# Nanobody swaps against a T9SS type A sorting domain

The surface covered by the nanobody was a set of strands and their connecting loops on a T9SS type A sorting domain-containing protein from Bacteroidota. It mixed hydrophobic side chains with charged ones. All structures and effects on binding were computed with a model, and none was measured.

Target sequence: MSDPTTVTQTGIKDDNVAASSVIDEEVSFEIAAYPNPVDGILNVSVRGIEEVDAALYIMDLSGKLISIQEMKTTAVTVDMSSYASGTYMIRYKDVQGRTGSLKITRK

Starting nanobody: QVQLVESGGGLVQAGGSLRLSCAASGRDIMLNAMGWFRQAPGKEREIVGAIKLLGGSTYYADSVRGRVTISRDYAQNTVYLQMNSLKPEDTAVYYCAAHDDLAQDRIYLEEVYQYWGQGTQVTVSS

The predicted pose of the binder on its target:
Amino acid sequence: MSDPTTVTQTGIKDDNVAASSVIDEEVSFEIAAYPNPVDGILNVSVRGIEEVDAALYIMDLSGKLISIQEMKTTAVTVDMSSYASGTYMIRYKDVQGRTGSLKITRK
Amino acid sequence: QVQLVESGGGLVQAGGSLRLSCAASGRDIMLNAMGWFRQAPGKEREIVGAIKLLGGSTYYADSVRGRVTISRDYAQNTVYLQMNSLKPEDTAVYYCAAHDDLAQDRIYLEEVYQYWGQGTQVTVSS
Repeated sequence: MSDPTTVTQTGIKDDNVAASSVIDEEVSFEIAAYPNPVDGILNVSVRGIEEVDAALYIMDLSGKLISIQEMKTTAVTVDMSSYASGTYMIRYKDVQGRTGSLKITRK
Repeated sequence: QVQLVESGGGLVQAGGSLRLSCAASGRDIMLNAMGWFRQAPGKEREIVGAIKLLGGSTYYADSVRGRVTISRDYAQNTVYLQMNSLKPEDTAVYYCAAHDDLAQDRIYLEEVYQYWGQGTQVTVSS
């Protein structure tokens, strides 16, 4: 029952692996923000990535970009005190191309 | 998928001014930089200038330095190219371009740009 071509024994490290690279390429990470709803300072954090180098794109529901903010650590704050009440999208994108999105209600 | 639409081109006399606009639209717009390029008849396309959307740093080609200014408007997903003291040598098709590679710091390099507009003609008469 040993299939030497199974991905579980090689991971992503070997360029010569004929069948192994597809499954082990998935990297799981999590983006979170609180409080939601928010009326002032929003905390945004990332788990599963230790060296964060990213941008946060803050958008309204129509997709209109409101601002872009640097994120160089696993936790930053976003000042939403001047934002109108409504729902916003917080879009994460890092230098490695990983993305994530959250909906946040500004009360 | 990002679409870029240039506007503001036209005919202008030497010494005049013109403002070009480039509006970005589409789903999931997470751009790193936008730039302006131009191509005169029989010449290779060349950079005019570019802006990084996070932080607002700019680059200008030597041929236009001191005569152009790039600015951005987040809310409109738009960048502008203000051109002053125009010369007949500035006659070209002007293209807006953008890319979404956050790791790319060399925003003057044409090859890093992924999205291109259709171009707008600028003609400077002597």

Numbering ran sequentially along each chain, without an antibody numbering scheme. In the starting model, the binder's CDR1 loop lay over the target's Y57, R91 and K93, CDR2 and a framework tyrosine met the strand around target I68, and CDR3 reached target K93 to V95. Each round made swaps in the binder and was compared with the best design so far, initially the starting nanobody.

## Round 1: L53I

L53I, in CDR2, was expected to make little difference to binding. The leucine had only grazed target I68, and isoleucine settled more closely against it, while binder Y74 lost its contact with target S67. The small gain and loss may have cancelled, and the swap was not kept.

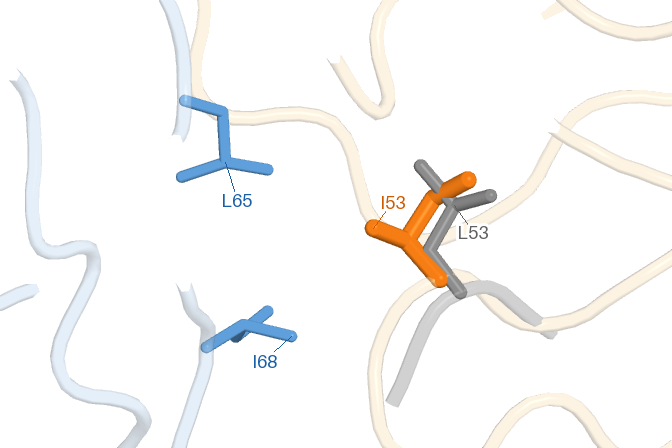
L53I beside target L65 and I68, with the old side chain in gray, the new one in orange and the target's residues in blue. These views use one predicted model apiece and draw its polar contacts as dashes; some don't hold up in repeat predictions, and the text doesn't count them.

## Round 2: A103H

In CDR3, A103H was expected to hurt binding. Alanine and histidine both just brushed target V95, so the contacts did not explain the decline. The larger, polar ring found no new partner, and alanine stayed.

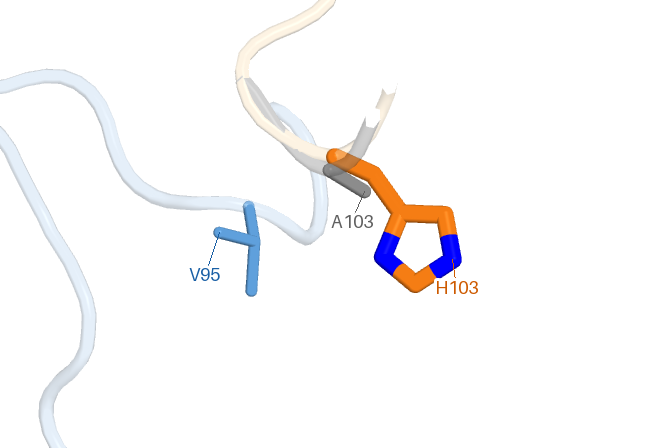
A103H next to target V95.

## Round 3: L54I+D100E+L102I

Together, L54I+D100E+L102I were expected to hurt binding badly. In CDR2, I54 kept target I68 and E70 but traded Q69 for A55. In CDR3, E100 preserved the aspartate's salt bridge and backbone hydrogen bond to target K93, while I102 kept target D94 and V95 but exchanged A55 and K93 for A54.

Isoleucine branches closer to the backbone than leucine and may have fitted these spots less well, though no single swap could be blamed. The set was dropped.

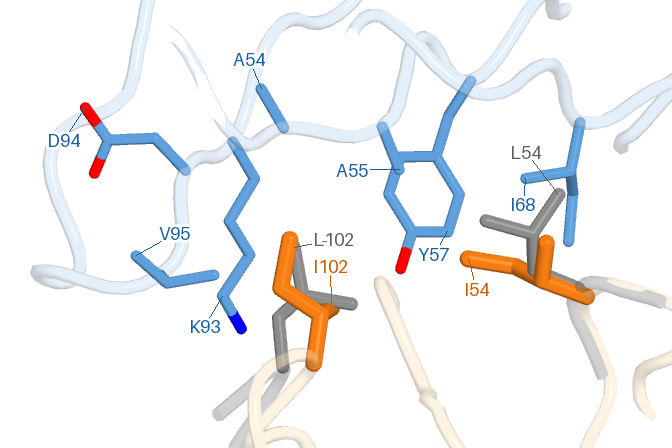
L102I and L54I among target A54, A55, Y57, I68, K93, D94 and V95.

## Round 4: M30Y

A large loss of binding was expected from M30Y in CDR1. The methionine had rested against target Y57, R91, K93 and T99. Tyrosine kept these neighbours and added a hydrogen bond from its backbone to Y57, while binder L102 shifted from target K93 to A54.

The contacts alone did not account for so large a drop. Possibly a flexible methionine fitted among these side chains more easily than a rigid ring. M30 was retained.

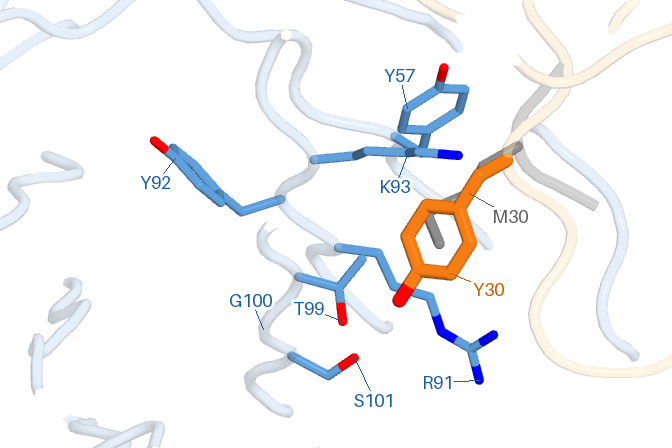
M30Y with target Y57, R91, K93 and T99.

## Round 5: D28Y

D28Y, also in CDR1, was expected to leave binding about the same. The aspartate's salt bridge to target R91 gave way to contacts with target M59, G63, M89 and R91. The tyrosine's hydroxyl bonded to the backbone of target L61, and its own backbone formed hydrogen bonds with the G63 backbone and with R91. These gains apparently only offset what the swap cost, and it was not adopted.

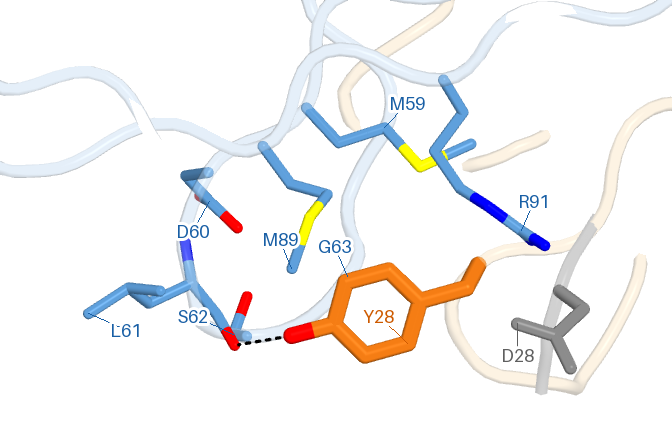
D28Y near target M59, L61, G63, M89 and R91.

## Round 6: D28V+L54G+D100E

The combination D28V+L54G+D100E was expected to hurt binding severely. The model could not place this variant reliably, so its contacts were unknown. Valine could not reproduce the salt bridge to target R91, and glycine had no side chain to cover target I68, Q69 and E70. Either loss could have mattered, as could the longer acid at binder position 100. None was kept.

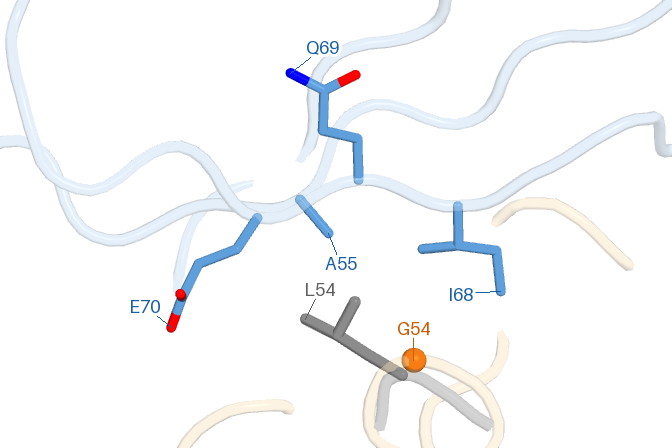
L54G near target A55, I68, Q69 and E70, with the variant laid onto the earlier design's pose.

## Round 7: I29V+M30F+L54W

I29V+M30F+L54W was expected to hurt binding greatly, and it yielded no trustworthy arrangement of the complex. Binder I29 had only skimmed target Y57 and M59, whereas M30 and L54 had been closely engaged. Rings at those two positions may have been too bulky, consistent with M30Y, but their effects could not be separated. The starting nanobody remained the best design so far.

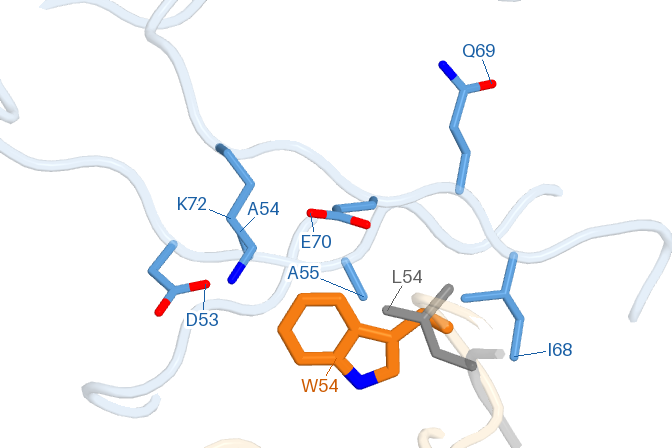
L54W with target A55, I68, Q69 and E70.

## Round 8: L102K

The CDR3 swap L102K was expected to hurt binding. Lysine formed a salt bridge with target D53, reached A54 and kept A55, D94 and V95, but it lost the leucine's contact with K93. Binder Y74 also left target L65. An exposed salt bridge probably did not make up for the branched hydrophobic side chain, so leucine stayed.

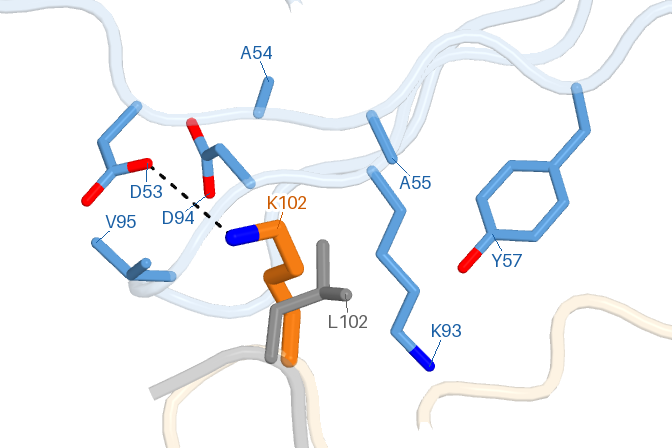
L102K among target D53, A54, A55, K93, D94 and V95.

## Round 9: A103N

With A103N, the expected effect was to hurt binding. Asparagine pressed against target V95, which alanine had hardly reached, yet gained no hydrogen bond to the target. As with histidine, a larger polar group may have been a poor neighbour for the valine. The swap was discarded.

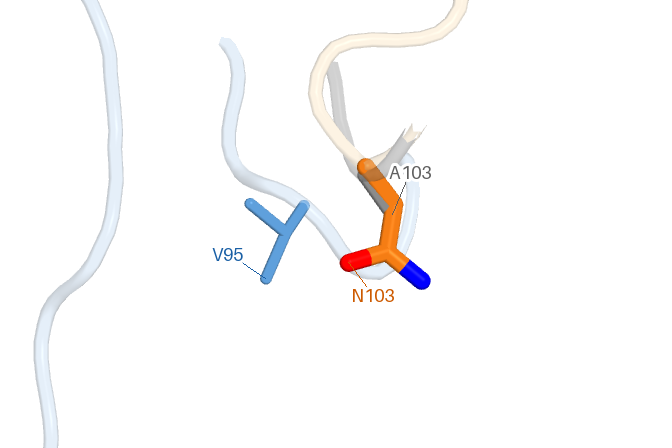
A103N beside target V95.

## Round 10: M30Y+L31W+N32I

Three adjacent CDR1 swaps, M30Y+L31W+N32I, were expected to hurt binding heavily. The variant's position on the target was too uncertain to read contacts from. Previously, binder L31 had made a backbone hydrogen bond to target Y57, and N32 had lain at that ring's edge. M30Y had been very unfavourable alone, so this round said little about the other swaps, and all were dropped.

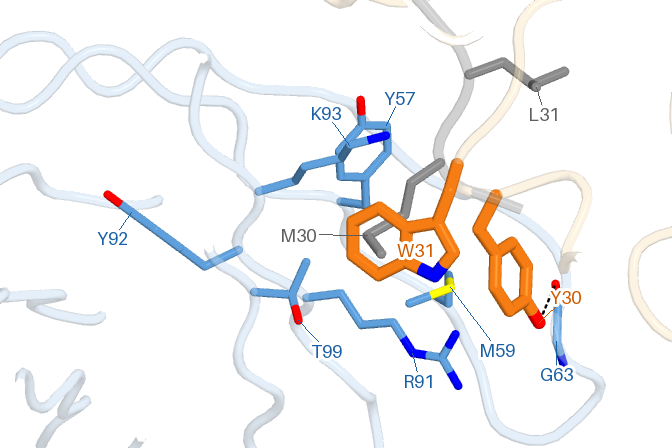
M30Y and L31W near target Y57, M59, R91, K93 and T99.

## Round 11: D28F

D28F was expected to help binding. In place of the salt bridge to target R91, phenylalanine nestled against target M59, S62, G63, M89 and R91, with hydrogen bonds from its backbone to the G63 backbone and to R91. Binder Y74 lost target S67.

The methionines and the arginine's long stem offered a plausible bed for a ring. Tyrosine had used much the same site without a net gain, perhaps because its hydroxyl was costly to bury or constrained the ring's position. The D28F variant became the best design so far.

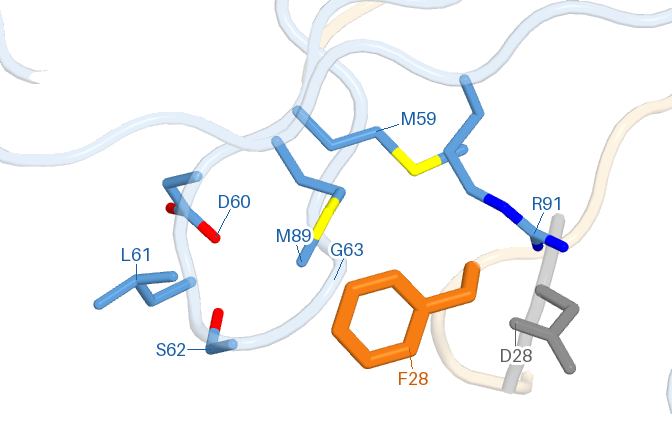
D28F with target M59, S62, G63, M89 and R91.

## Round 12: L53K

Added to the D28F design, L53K was expected to hurt binding. Where leucine had lightly touched target I68, lysine brushed both L65 and I68 without finding an acidic partner. Since isoleucine had been tolerated here, a charge beside this hydrophobic patch was the likely problem. L53 was kept.

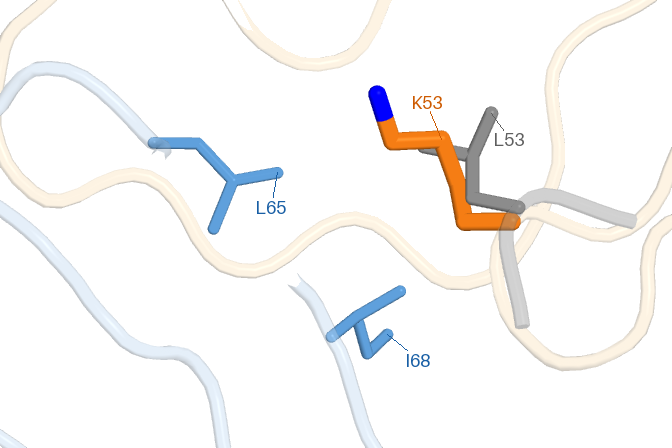
L53K next to target L65 and I68.

## Round 13: I29L

I29L, in CDR1, was expected to hurt binding sharply. The model no longer settled on a dependable placement of the nanobody. The isoleucine had made only glancing contact with target M59, which did not explain such a large effect, and the swap was not carried forward from this round.

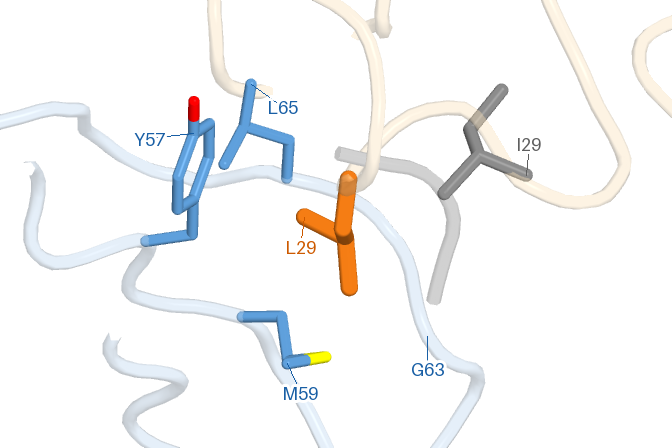
I29L near target Y57, M59, G63 and L65.

## Round 14: I29L+N32A+A103S

I29L+N32A+A103S was expected to help binding. L29 skimmed target Y57 and G63 as well as M59, A32 stayed at the edge of Y57 as the asparagine had, and S103 lay against target V95 as alanine had in the D28F design. Binder Y74 regained target S67.

These modest changes did not clearly explain the gain. Because I29L alone had fared so poorly, its effect seemed to depend on one or both companions, perhaps through the shape of CDR1. All three joined D28F in the best design so far.

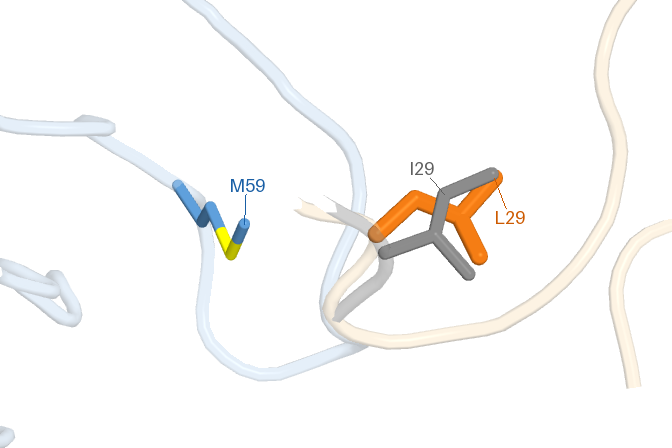
I29L beside target M59.

## Round 15: L29Q+L102A+S103W

A steep loss of binding was expected for L29Q+L102A+S103W, and no credible pose emerged. Alanine removed most of the side chain that had spanned target A55, K93, D94 and V95. Tryptophan added bulk beside V95, and glutamine brought a polar group to the spot near target M59. Any of these might have contributed, and the set was rejected.

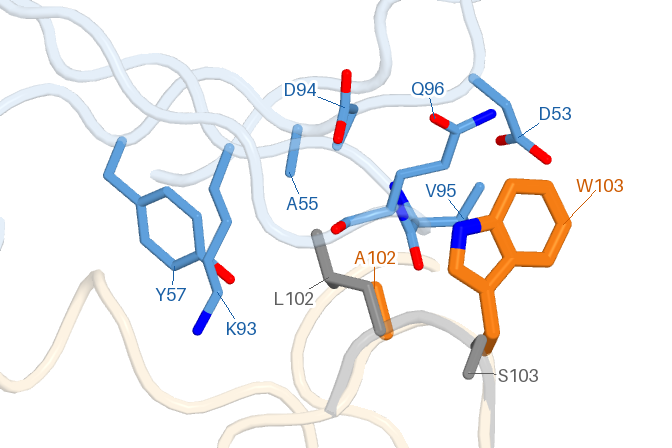
L102A and S103W near target A55, K93, D94 and V95, with the variant laid onto the earlier design's pose.

## Round 16: A32I+L54T+D100N

A32I+L54T+D100N was expected to hurt binding by a wide margin. The nanobody took a different pose, with I32 against target I68 instead of near Y57. T54 met target Y57 and L65, having left the leucine's site at A55, I68, Q69 and E70. Neutral N100 lost both the salt bridge and the backbone hydrogen bond to target K93. Disturbing several anchors at once may have caused the shift, and none of the swaps was kept.

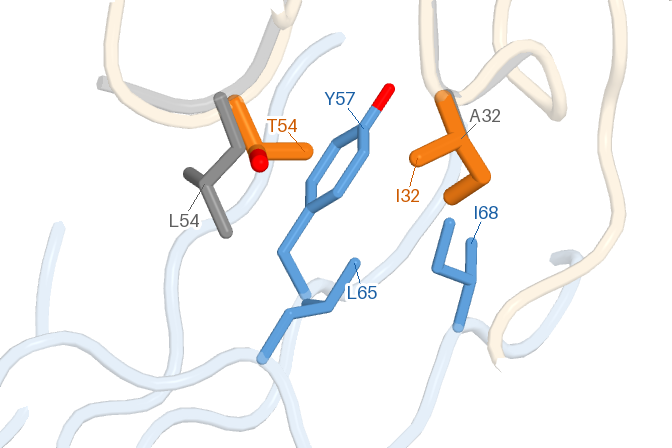
L54T and A32I with target Y57, L65 and I68, with the old binder laid onto the new pose.

## Round 17: A33S

No appreciable change in binding was expected from A33S in CDR1. Neither side chain made lasting contact with the target, so the added hydroxyl presumably had little to act on. Alanine stayed.

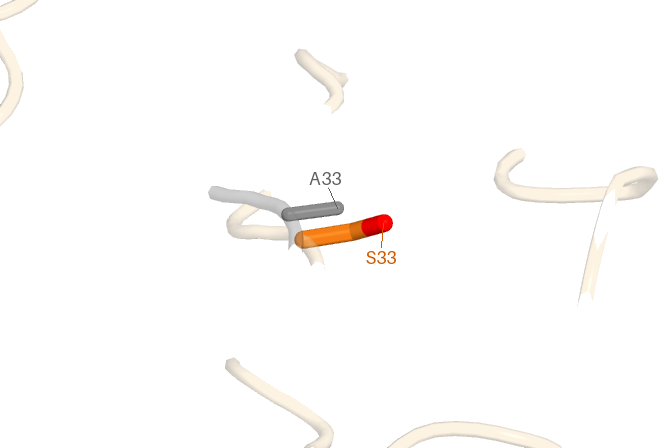
A33S, with no target residue close enough to be drawn.

## Round 18: H99N

H99N, in CDR3, was expected to be roughly neutral for binding. Neither residue engaged the target consistently. Elsewhere, binder M30 gained a hydrogen bond from its backbone to target K93, while binder R27 lost one to the backbone of target S62. The exchange appeared even, and histidine was retained.

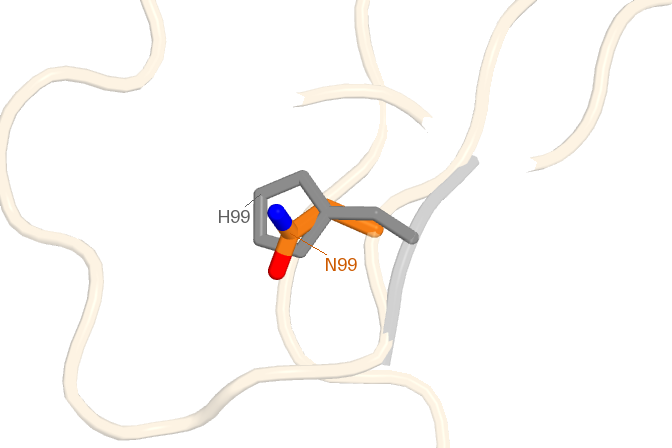
H99N, with no target residue near enough to be shown.

## Round 19: L29Y

L29Y was expected to hurt binding substantially. Tyrosine leaned on target M59, which leucine had only grazed along with Y57 and G63. Meanwhile, binder F28 lost its close contact with target M59 and R91, and binder R27 lost its hydrogen bond to target S62. The new ring seemed to displace its neighbour, so L29 stayed.

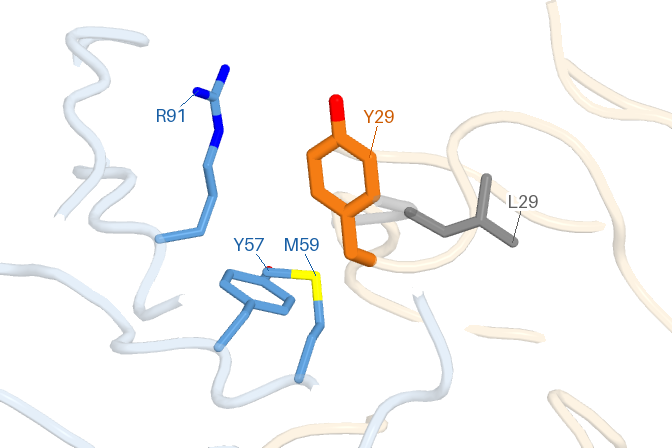
L29Y among target Y57, M59 and R91.

## What this target wanted from a binder

The best design overall came from round 14 and carried D28F+I29L+N32A+A103S. It was predicted to bind better than the starting nanobody, with moderate confidence in the modelled interface.

Final nanobody: QVQLVESGGGLVQAGGSLRLSCAASGRFLMLAAMGWFRQAPGKEREIVGAIKLLGGSTYYADSVRGRVTISRDYAQNTVYLQMNSLKPEDTAVYYCAAHDDLSQDRIYLEEVYQYWGQGTQVTVSS

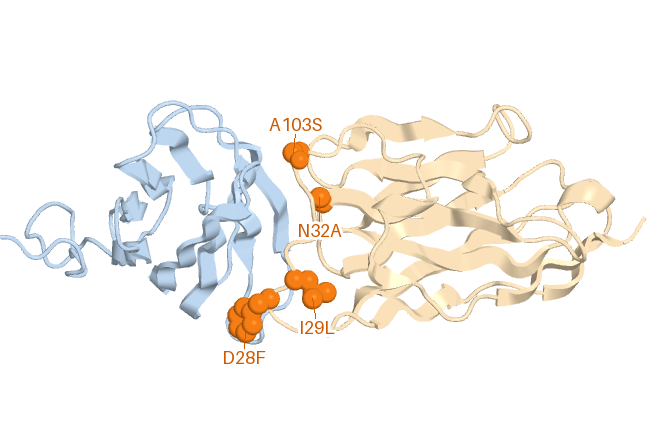
The whole final complex, with the target in pale blue, the binder in pale orange and the side chains that differ from the start as orange spheres.

In CDR1, the predictions favoured phenylalanine at binder position 28, against target M59, M89 and R91, the only swap that helped alone. They preferred methionine to tyrosine at position 30, among target Y57, R91, K93 and T99. Leucine at 29 was favoured only in the company of A32 and S103.

The other modelled anchors were binder L54 over target A55 and I68 to E70, D100 paired with target K93, and L102 across target A55 and K93 to V95. Keeping both leucines and the acid was favoured, although positions 54 and 100 were changed only in combinations. Binder R27, L31, Y74 and A75 added support, but none was tested alone.

The predictions argued against tyrosine at binder positions 29 and 30, lysine at 53 and 102, and histidine or asparagine at 103, where small side chains fared best. Overall, they favoured well-fitted hydrophobic side chains and a retained acid beside target K93, while an extra hydrogen bond or salt bridge did not by itself mean a better design.